Designing an antibody Fv against bacterial ribosomal protein uS17

How can one binder suit a surface where positive, negative and oily side chains lie close together? That is the problem posed by this patch of strands and loops on the bacterial small ribosomal subunit protein uS17. Its nonpolar groups benefit from being covered, while its lysines and glutamates need partners to replace any water they lose.

Target sequence: MSKKILKGKVVSAKMQKTVVVAVELPKKHPIYGKMVKNTRRFKARIDNPIKEGDEVVIEECRPLSKEVTWIVTENLSEGKK

Starting Fv: VH: QVQLQESGPGLVKPSETLSLTCTVSGFSVNNYKLHWVRQAPGKGLEWLGVIDYSGNTNYNTPFTSRLTISVDTSKNQFSLKLSSVTAADTAVYYCARSKAGNFKHWGQGTLVTVSS VL: EIVLTQSPDFQSVTPKEKVTITCRASQSVYSALHWYQQKPDQSPKLLIKHADYRQSGIPSRFSGSGSGTDFTLTINSLEAEDAATYYCQQGLEYPITFGQGTKLEIK

A model of the two together, with the target as the first chain:
Amino acid sequence: MSKKILKGKVVSAKMQKTVVVAVELPKKHPIYGKMVKNTRRFKARIDNPIKEGDEVVIEECRPLSKEVTWIVTENLSEGKK
Amino acid sequence: QVQLQESGPGLVKPSETLSLTCTVSGFSVNNYKLHWVRQAPGKGLEWLGVIDYSGNTNYNTPFTSRLTISVDTSKNQFSLKLSSVTAADTAVYYCARSKAGNFKHWGQGTLVTVSS
Amino acid sequence: EIVLTQSPDFQSVTPKEKVTITCRASQSVYSALHWYQQKPDQSPKLLIKHADYRQSGIPSRFSGSGSGTDFTLTINSLEAEDAATYYCQQGLEYPITFGQGTKLEIK
Repeated sequence: MSKKILKGKVVSAKMQKTVVVAVELPKKHPIYGKMVKNTRRFKARIDNPIKEGDEVVIEECRPLSKEVTWIVTENLSEGKK
Repeated sequence: QVQLQESGPGLVKPSETLSLTCTVSGFSVNNYKLHWVRQAPGKGLEWLGVIDYSGNTNYNTPFTSRLTISVDTSKNQFSLKLSSVTAADTAVYYCARSKAGNFKHWGQGTLVTVSS
Repeated sequence: EIVLTQSPDFQSVTPKEKVTITCRASQSVYSALHWYQQKPDQSPKLLIKHADYRQSGIPSRFSGSGSGTDFTLTINSLEAEDAATYYCQQGLEYPITFGQGTKLEIK
């Protein structure tokens, strides 16, 4: 795949048809060499209502706008409790 | 109900082309990423390739010169052609549909034996 | 290409025991790691997607964990019907790759 698929949590759902998804991307510490937490935020297009706190899968796509280069392909929280 | 079913000859001679068809129901072939995966007897799973919603393909490196995956939207089918086969191509061949990089829906598999 | 190495290759287990199968990726796949069960003469069956999401209809004794390069499939109390071969699969990038498999037998 030239395009990545990531799992993350929706941290903002205030925009029309777009959510902000926080994804943990572990990286090696430049000095200590152990893995450390690194959280990135991505804007992703949605086709269905998604609320803050939902866990989702996003897929990299051609830019839909200057800032939106991901789409939500699955809501893992859908149908849960 | 999503279903996939492989069909094609079970015996292919060396140097010839292995040709399989996957017939799907419960969805349209042009709306999903569609894959071929094989498994030699007693061995693990080997991904062969994919065709996406736009007809773009991606093939596993050892197969790039021999493999063709194509779609027939009018018949709701997609197909595999693997040229210049040898005994090493003897396997069970599965078609599968993916979502978000994983395979929930598989065909039942069809054994293809390459033998003189 | 991302290589997935499972451990162990084979395990013989007494019913009711806890089973742990590991999958190690040659580079980070984040959470794009999926687990399958395959019984003889059957197609693979998706158990766990995205590291830790159990598919509907899969018994709760199955669970997955991990991220990055190290992943674990756990069967908390083994049942006789769990005798099968288990595969991990990364879905991050092409080529899609599978682990070599772990065959699980009942003593």

All structures and binding outcomes here are computed, and would need testing at the bench. H: and L: mark the binder's heavy and light chains, and unprefixed residues are the target's. Numbering is sequential along each chain and follows no antibody scheme.

In the starting model, H:K33, L:K49 and L:D52 form salt bridges with E59, E74 and K7, respectively. L:Y30 covers L6 and L25, while L:H50 and L:Y53 lie against L76 and its neighbours. Each variant is compared with the reference, the best design so far.

1. Problem: Might H:K33I/H:K99S/L:Y30W be expected to bind the target more poorly? Solution: Yes, poorer binding is expected. In the reference, H:K33 pairs with E59, H:K99 grazes T73, and L:Y30 rests on L6 and L25. Isoleucine cannot make a salt bridge, which may matter, but the variant cannot be placed reliably and no single swap can be blamed. The starting design stays.

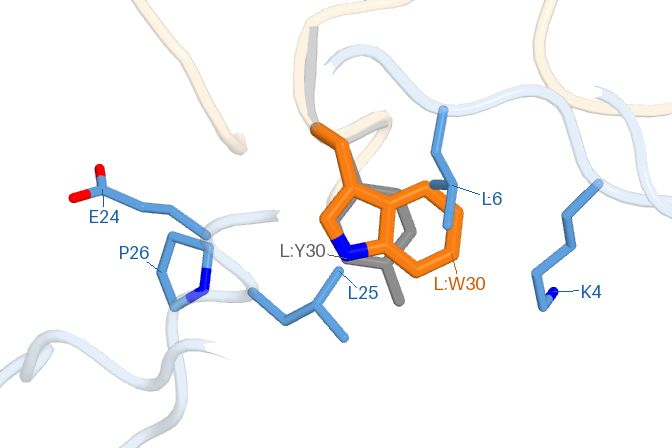
L:Y30W laid onto the earlier design's pose, with the old side chain gray, the new one orange, and target residues K4, L6, E24, L25 and P26 blue. Throughout, dashed lines are the polar contacts of just the one model drawn; some don't hold up in repeat predictions, and the text doesn't count them.

2. Problem: Would L:Y94L hurt the binder's grip? Solution: No, predicted binding holds steady. Neither side chain makes lasting contact from this CDR-L3 position, which probably explains the indifference. The swap is not kept.

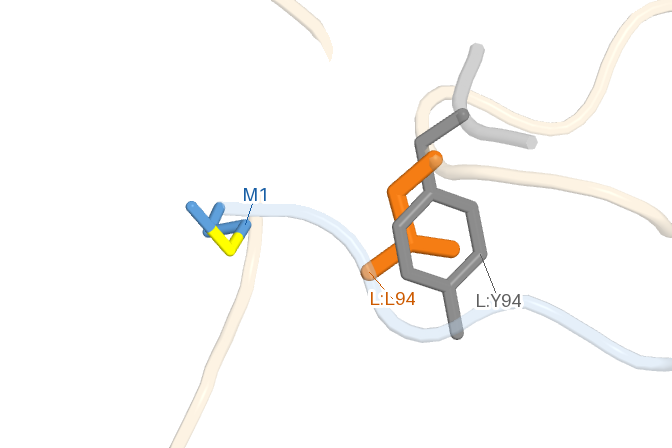
L:Y94L, with target residue M1.

3. Problem: Is L:L92Y deleterious to binding? Solution: No, it is predicted to be advantageous. Leucine at this CDR-L3 position lies against K4 alone. Tyrosine also reaches L6, and its backbone hydrogen-bonds to that of I5. The broad ring plausibly covers more of the nonpolar surface formed by L6 and the hydrocarbon stem of K4. This variant becomes the reference.

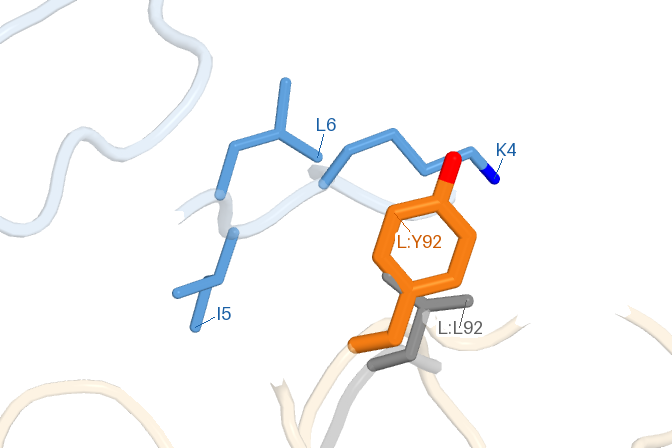
L:L92Y, with target residues K4, I5 and L6.

4. Problem: The claim is that L:Y30L/L:A32V/L:K49N binds better than the reference. Agree or disagree? Solution: Disagree; it is modelled to bind worse. In CDR-L1, L:V32 meets I5 more fully than alanine does, but L:L30 only skims L6 and L25. Framework residue L:N49 trades the E74 salt bridge for a hydrogen bond. Elsewhere, L:H50 loses its hydrogen bond to E74, L:S31 leaves K7, and H:K99 shifts from E74 to T73. The combined losses seem to outweigh the gains, and the reference stands.

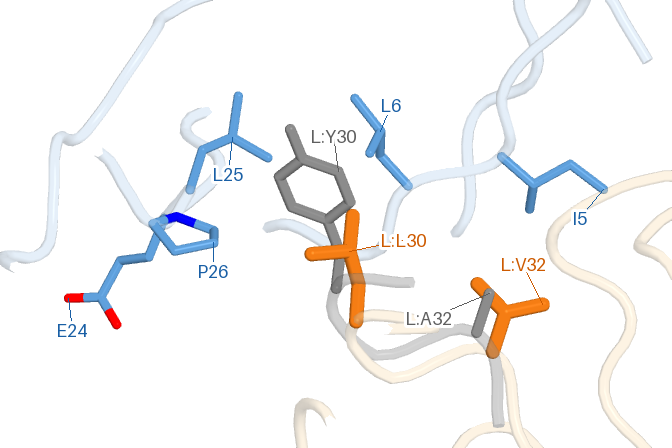
L:Y30L/L:A32V, with target residues I5, L6, E24, L25 and P26.

5. Problem: Might H:K99I be expected to bind more poorly? Solution: No, similar binding is expected. The CDR-H3 lysine leans on E74 without forming a salt bridge, whereas isoleucine just brushes T73. The lysine's contact apparently contributes little. The reference is unchanged.

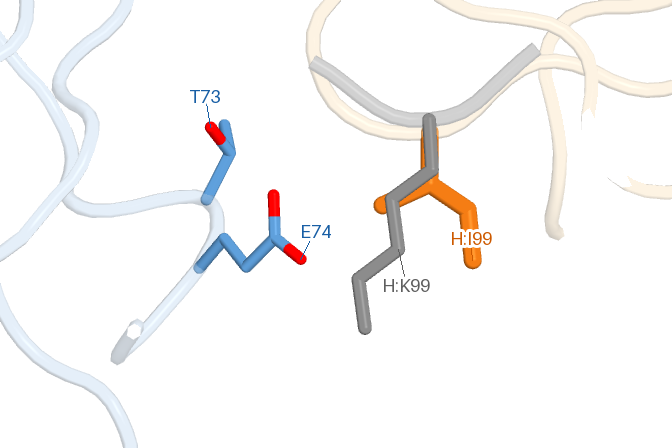
H:K99I, with target residues T73 and E74.

6. Problem: Would H:A100S/L:Y94S hurt the binder's grip? Solution: No, it is predicted to improve it greatly. In CDR-H3, H:A100 sits against V57 and E74, while serine hydrogen-bonds to T73 and E74. L:S94 keeps the backbone hydrogen bond to S2 that L:Y94 makes in the current reference, and H:K99 loses contact with E74. A small hydroxyl finding polar partners is an attractive explanation, though the swaps are not tested separately. Both are carried forward.

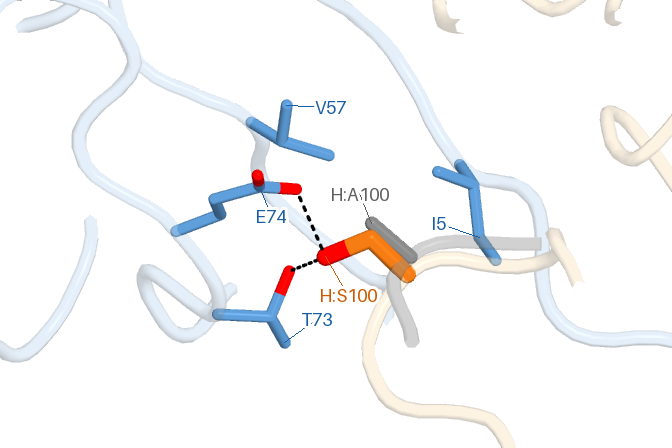
H:A100S, with target residues I5, V57, T73 and E74.

7. Problem: Is L:E93T deleterious to binding? Solution: No, it is computed to be neutral. Both residues lie alongside K4, with threonine offering a hydrogen bond in place of glutamate's salt bridge. A neutral polar partner seems sufficient at this CDR-L3 position. The reference keeps glutamate.

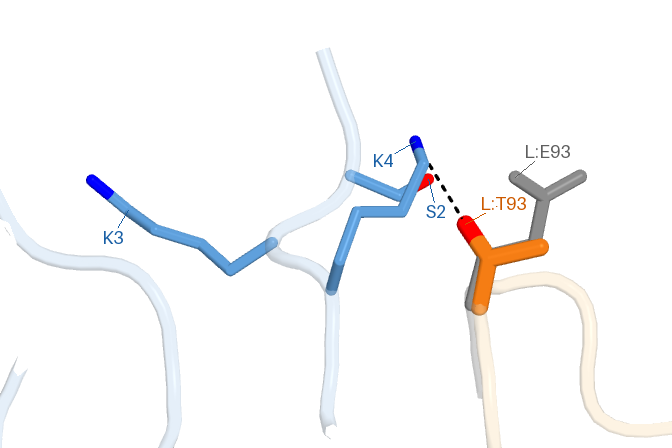
L:E93T, with target residues S2, K3 and K4.

8. Problem: The claim is that H:F103L makes a better binder. Agree or disagree? Solution: Disagree; predicted binding is about equal. Neither residue steadily engages the target from this part of CDR-H3, so there is probably little to gain or lose. Phenylalanine stays.

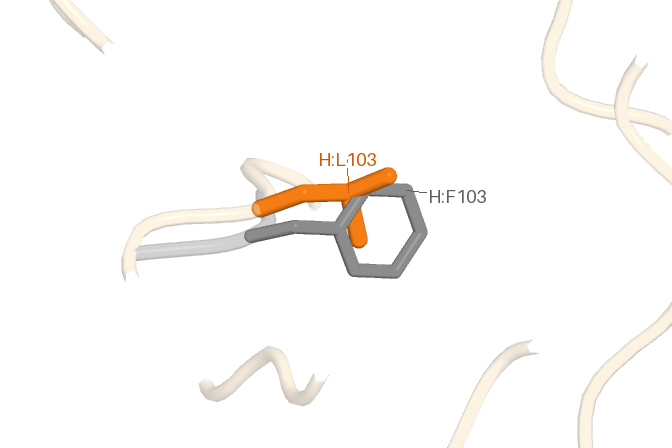
H:F103L, with no target residue near enough to draw.

9. Problem: Might H:G101N/L:R54L/L:S94L be expected to bind more poorly? Solution: No, better binding is expected. Before and after, H:101 grazes I5, L:54 in CDR-L2 has no lasting contact, and L:94 makes its backbone hydrogen bond to S2. Nearby, H:S100 now nestles against E74, but the swapped residues' own contacts do not explain the gain. All three swaps enter the reference.

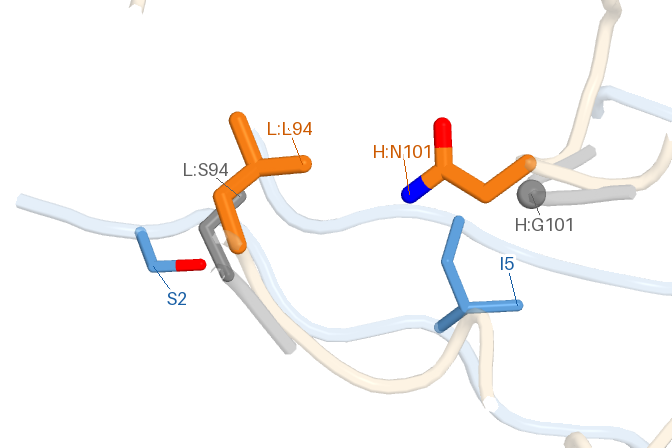
L:S94L/H:G101N, with target residues S2 and I5.

10. Problem: Would H:S100F hurt the binder's grip? Solution: Yes, it is predicted to weaken binding severely. Phenylalanine lacks the hydroxyl that suits T73 and E74, and its ring probably crowds a spot that accommodates alanine or serine. This remains an inference, since the variant yields no trustworthy bound structure. Serine is retained.

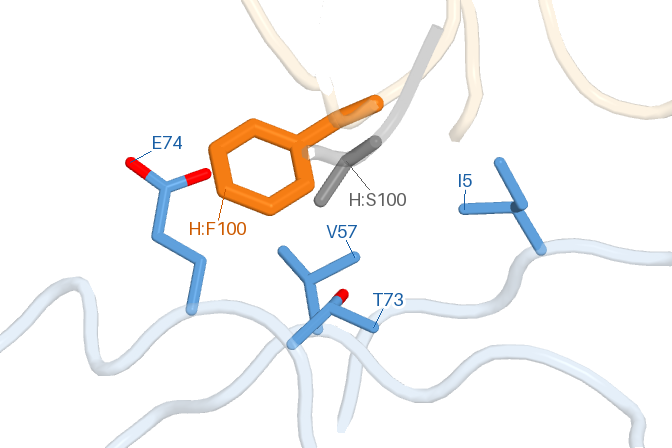
H:S100F, with target residues I5, V57, T73 and E74.

11. Problem: Is L:Y30W on its own deleterious to binding? Solution: Yes, it is predicted to be deleterious. Tryptophan keeps tyrosine's contacts with L6 and L25, reaches P26 and hydrogen-bonds to the E24 backbone. Meanwhile, L:E93 stops resting against K4. The larger ring may disturb the neighbouring fit, though the contacts give no clear explanation. Touching more of the target need not help, and the swap is dropped.

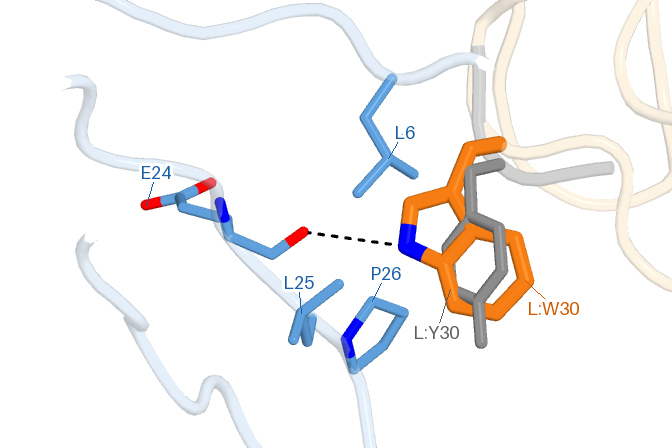
L:Y30W, with target residues L6, E24, L25 and P26.

12. Problem: The claim is that H:N31Q/L:Y92L binds better than the reference. Agree or disagree? Solution: Disagree; computed binding is worse. H:31, in CDR-H1, has no stable contact either way. L:L92 holds on to K4 and the I5 backbone but gives up L6. Packing is also lost between H:S100 and E74, and between L:E93 and K4. The missing ring is the likelier cause, although this pair cannot establish that. Neither swap is kept.

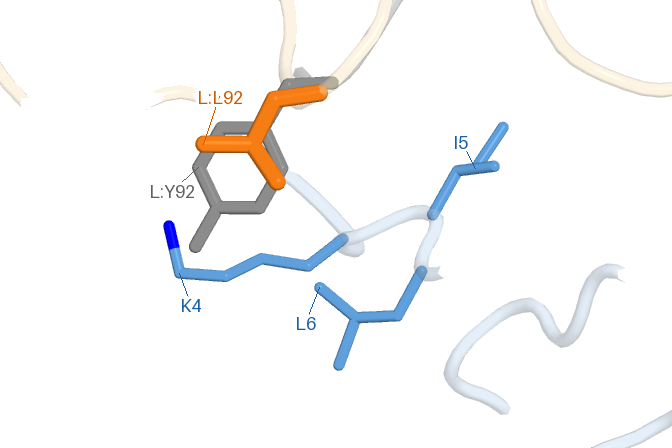
L:Y92L, with target residues K4, I5 and L6.

13. Problem: Might L:D52Y/L:E93R be expected to bind more poorly? Solution: Yes, far poorer binding is expected. The swaps remove the acids that pair with K7 and K4, and arginine would bring positive charge close to K4. Lost attraction and added repulsion are plausible causes, but there is no dependable model of this complex, and the two effects cannot be separated. Both acids stay.

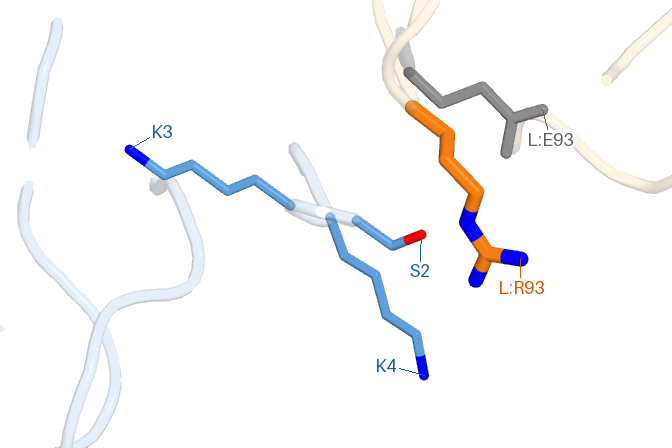
L:E93R, with target residues S2, K3 and K4.

14. Problem: Would H:N58G hurt the binder's grip? Solution: No, binding is expected to hold steady. This CDR-H2 position makes no persistent contact as asparagine or glycine, so its side chain appears dispensable for binding. The reference stands.

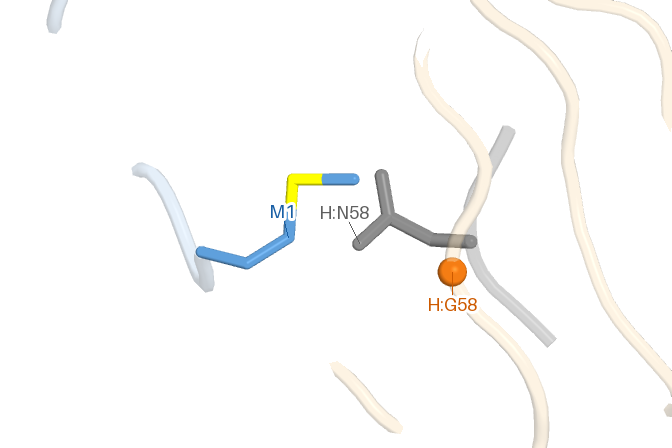
H:N58G, with target residue M1.

15. Problem: Is L:S31G deleterious to binding? Solution: No, it is modelled as neutral. The CDR-L1 serine touches K7, and glycine gives up that contact. Perhaps it matters little because L:H50, L:D52 and L:Y53 also engage K7. Serine remains.

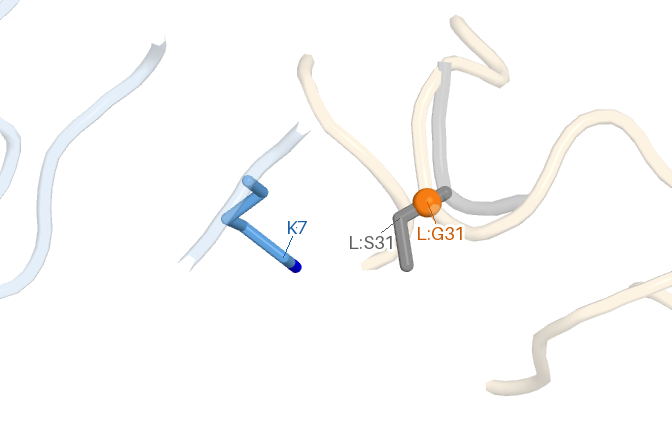
L:S31G, with target residue K7.

16. Problem: The claim is that L:Y92L alone makes a better binder. Agree or disagree? Solution: Disagree; it is predicted to bind worse. Leucine again keeps K4 and the backbone bond to I5 while losing L6, and L:E93 no longer lies against K4. With the swap isolated, tyrosine's advantage appears to come from the ring's reach and fit rather than the backbone bond. Tyrosine stays.

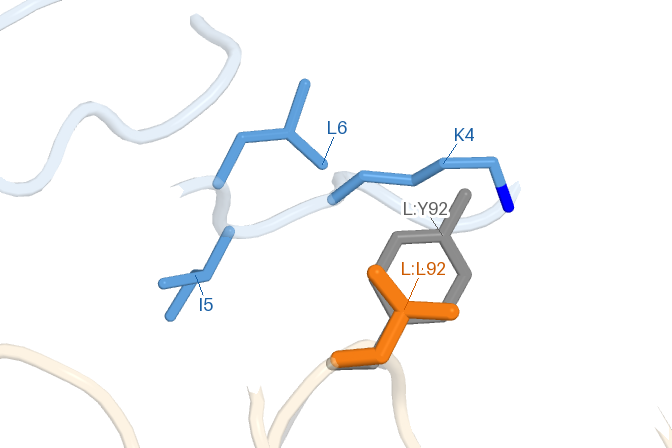
L:Y92L, with target residues K4, I5 and L6.

The best design overall is variant 9, which is predicted to bind far better than the start and has a confidently modelled interface. Relative to the start, it carries H:A100S/H:G101N/L:R54L/L:L92Y/L:Y94L.

Final Fv: VH: QVQLQESGPGLVKPSETLSLTCTVSGFSVNNYKLHWVRQAPGKGLEWLGVIDYSGNTNYNTPFTSRLTISVDTSKNQFSLKLSSVTAADTAVYYCARSKSNNFKHWGQGTLVTVSS VL: EIVLTQSPDFQSVTPKEKVTITCRASQSVYSALHWYQQKPDQSPKLLIKHADYLQSGIPSRFSGSGSGTDFTLTINSLEAEDAATYYCQQGYELPITFGQGTKLEIK

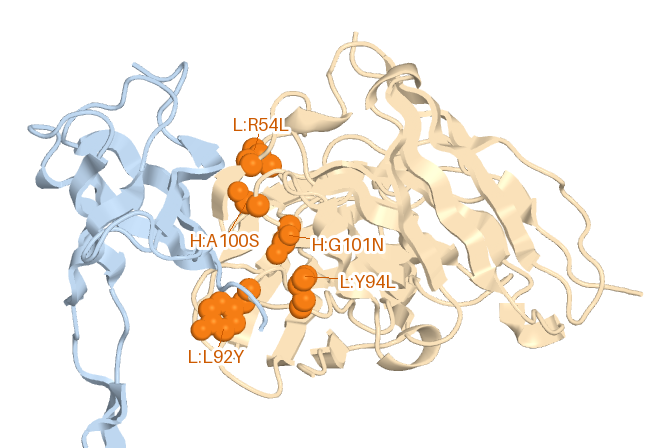
The whole final complex, with the target pale blue, the binder pale orange, and side chains that differ from the start as orange spheres.

What, then, does this target want? The predictions favor tyrosines around L6, with L:Y92 preferred to leucine and L:Y30 to tryptophan. Beside T73 and E74, they favor a small residue at H:100, where the best design has a hydrogen-bonding serine. That design also matches charges, setting H:K33 against E59, L:K49 against E74, L:D52 against K7 and L:E93 against K4, although threonine serves about equally at L:93 and the other three are never changed alone. L:H50 and L:Y53 supply rings over L76, with no alternatives tested, and L:94 makes its backbone bond to S2 with several different side chains.

The predictions tolerate the single swaps tried at H:58, H:99, H:103 and L:31. They disfavor a bulky ring at H:100, the tested replacements for either tyrosine around L6, and combinations that remove or reverse the charges facing the target's lysines and glutamates.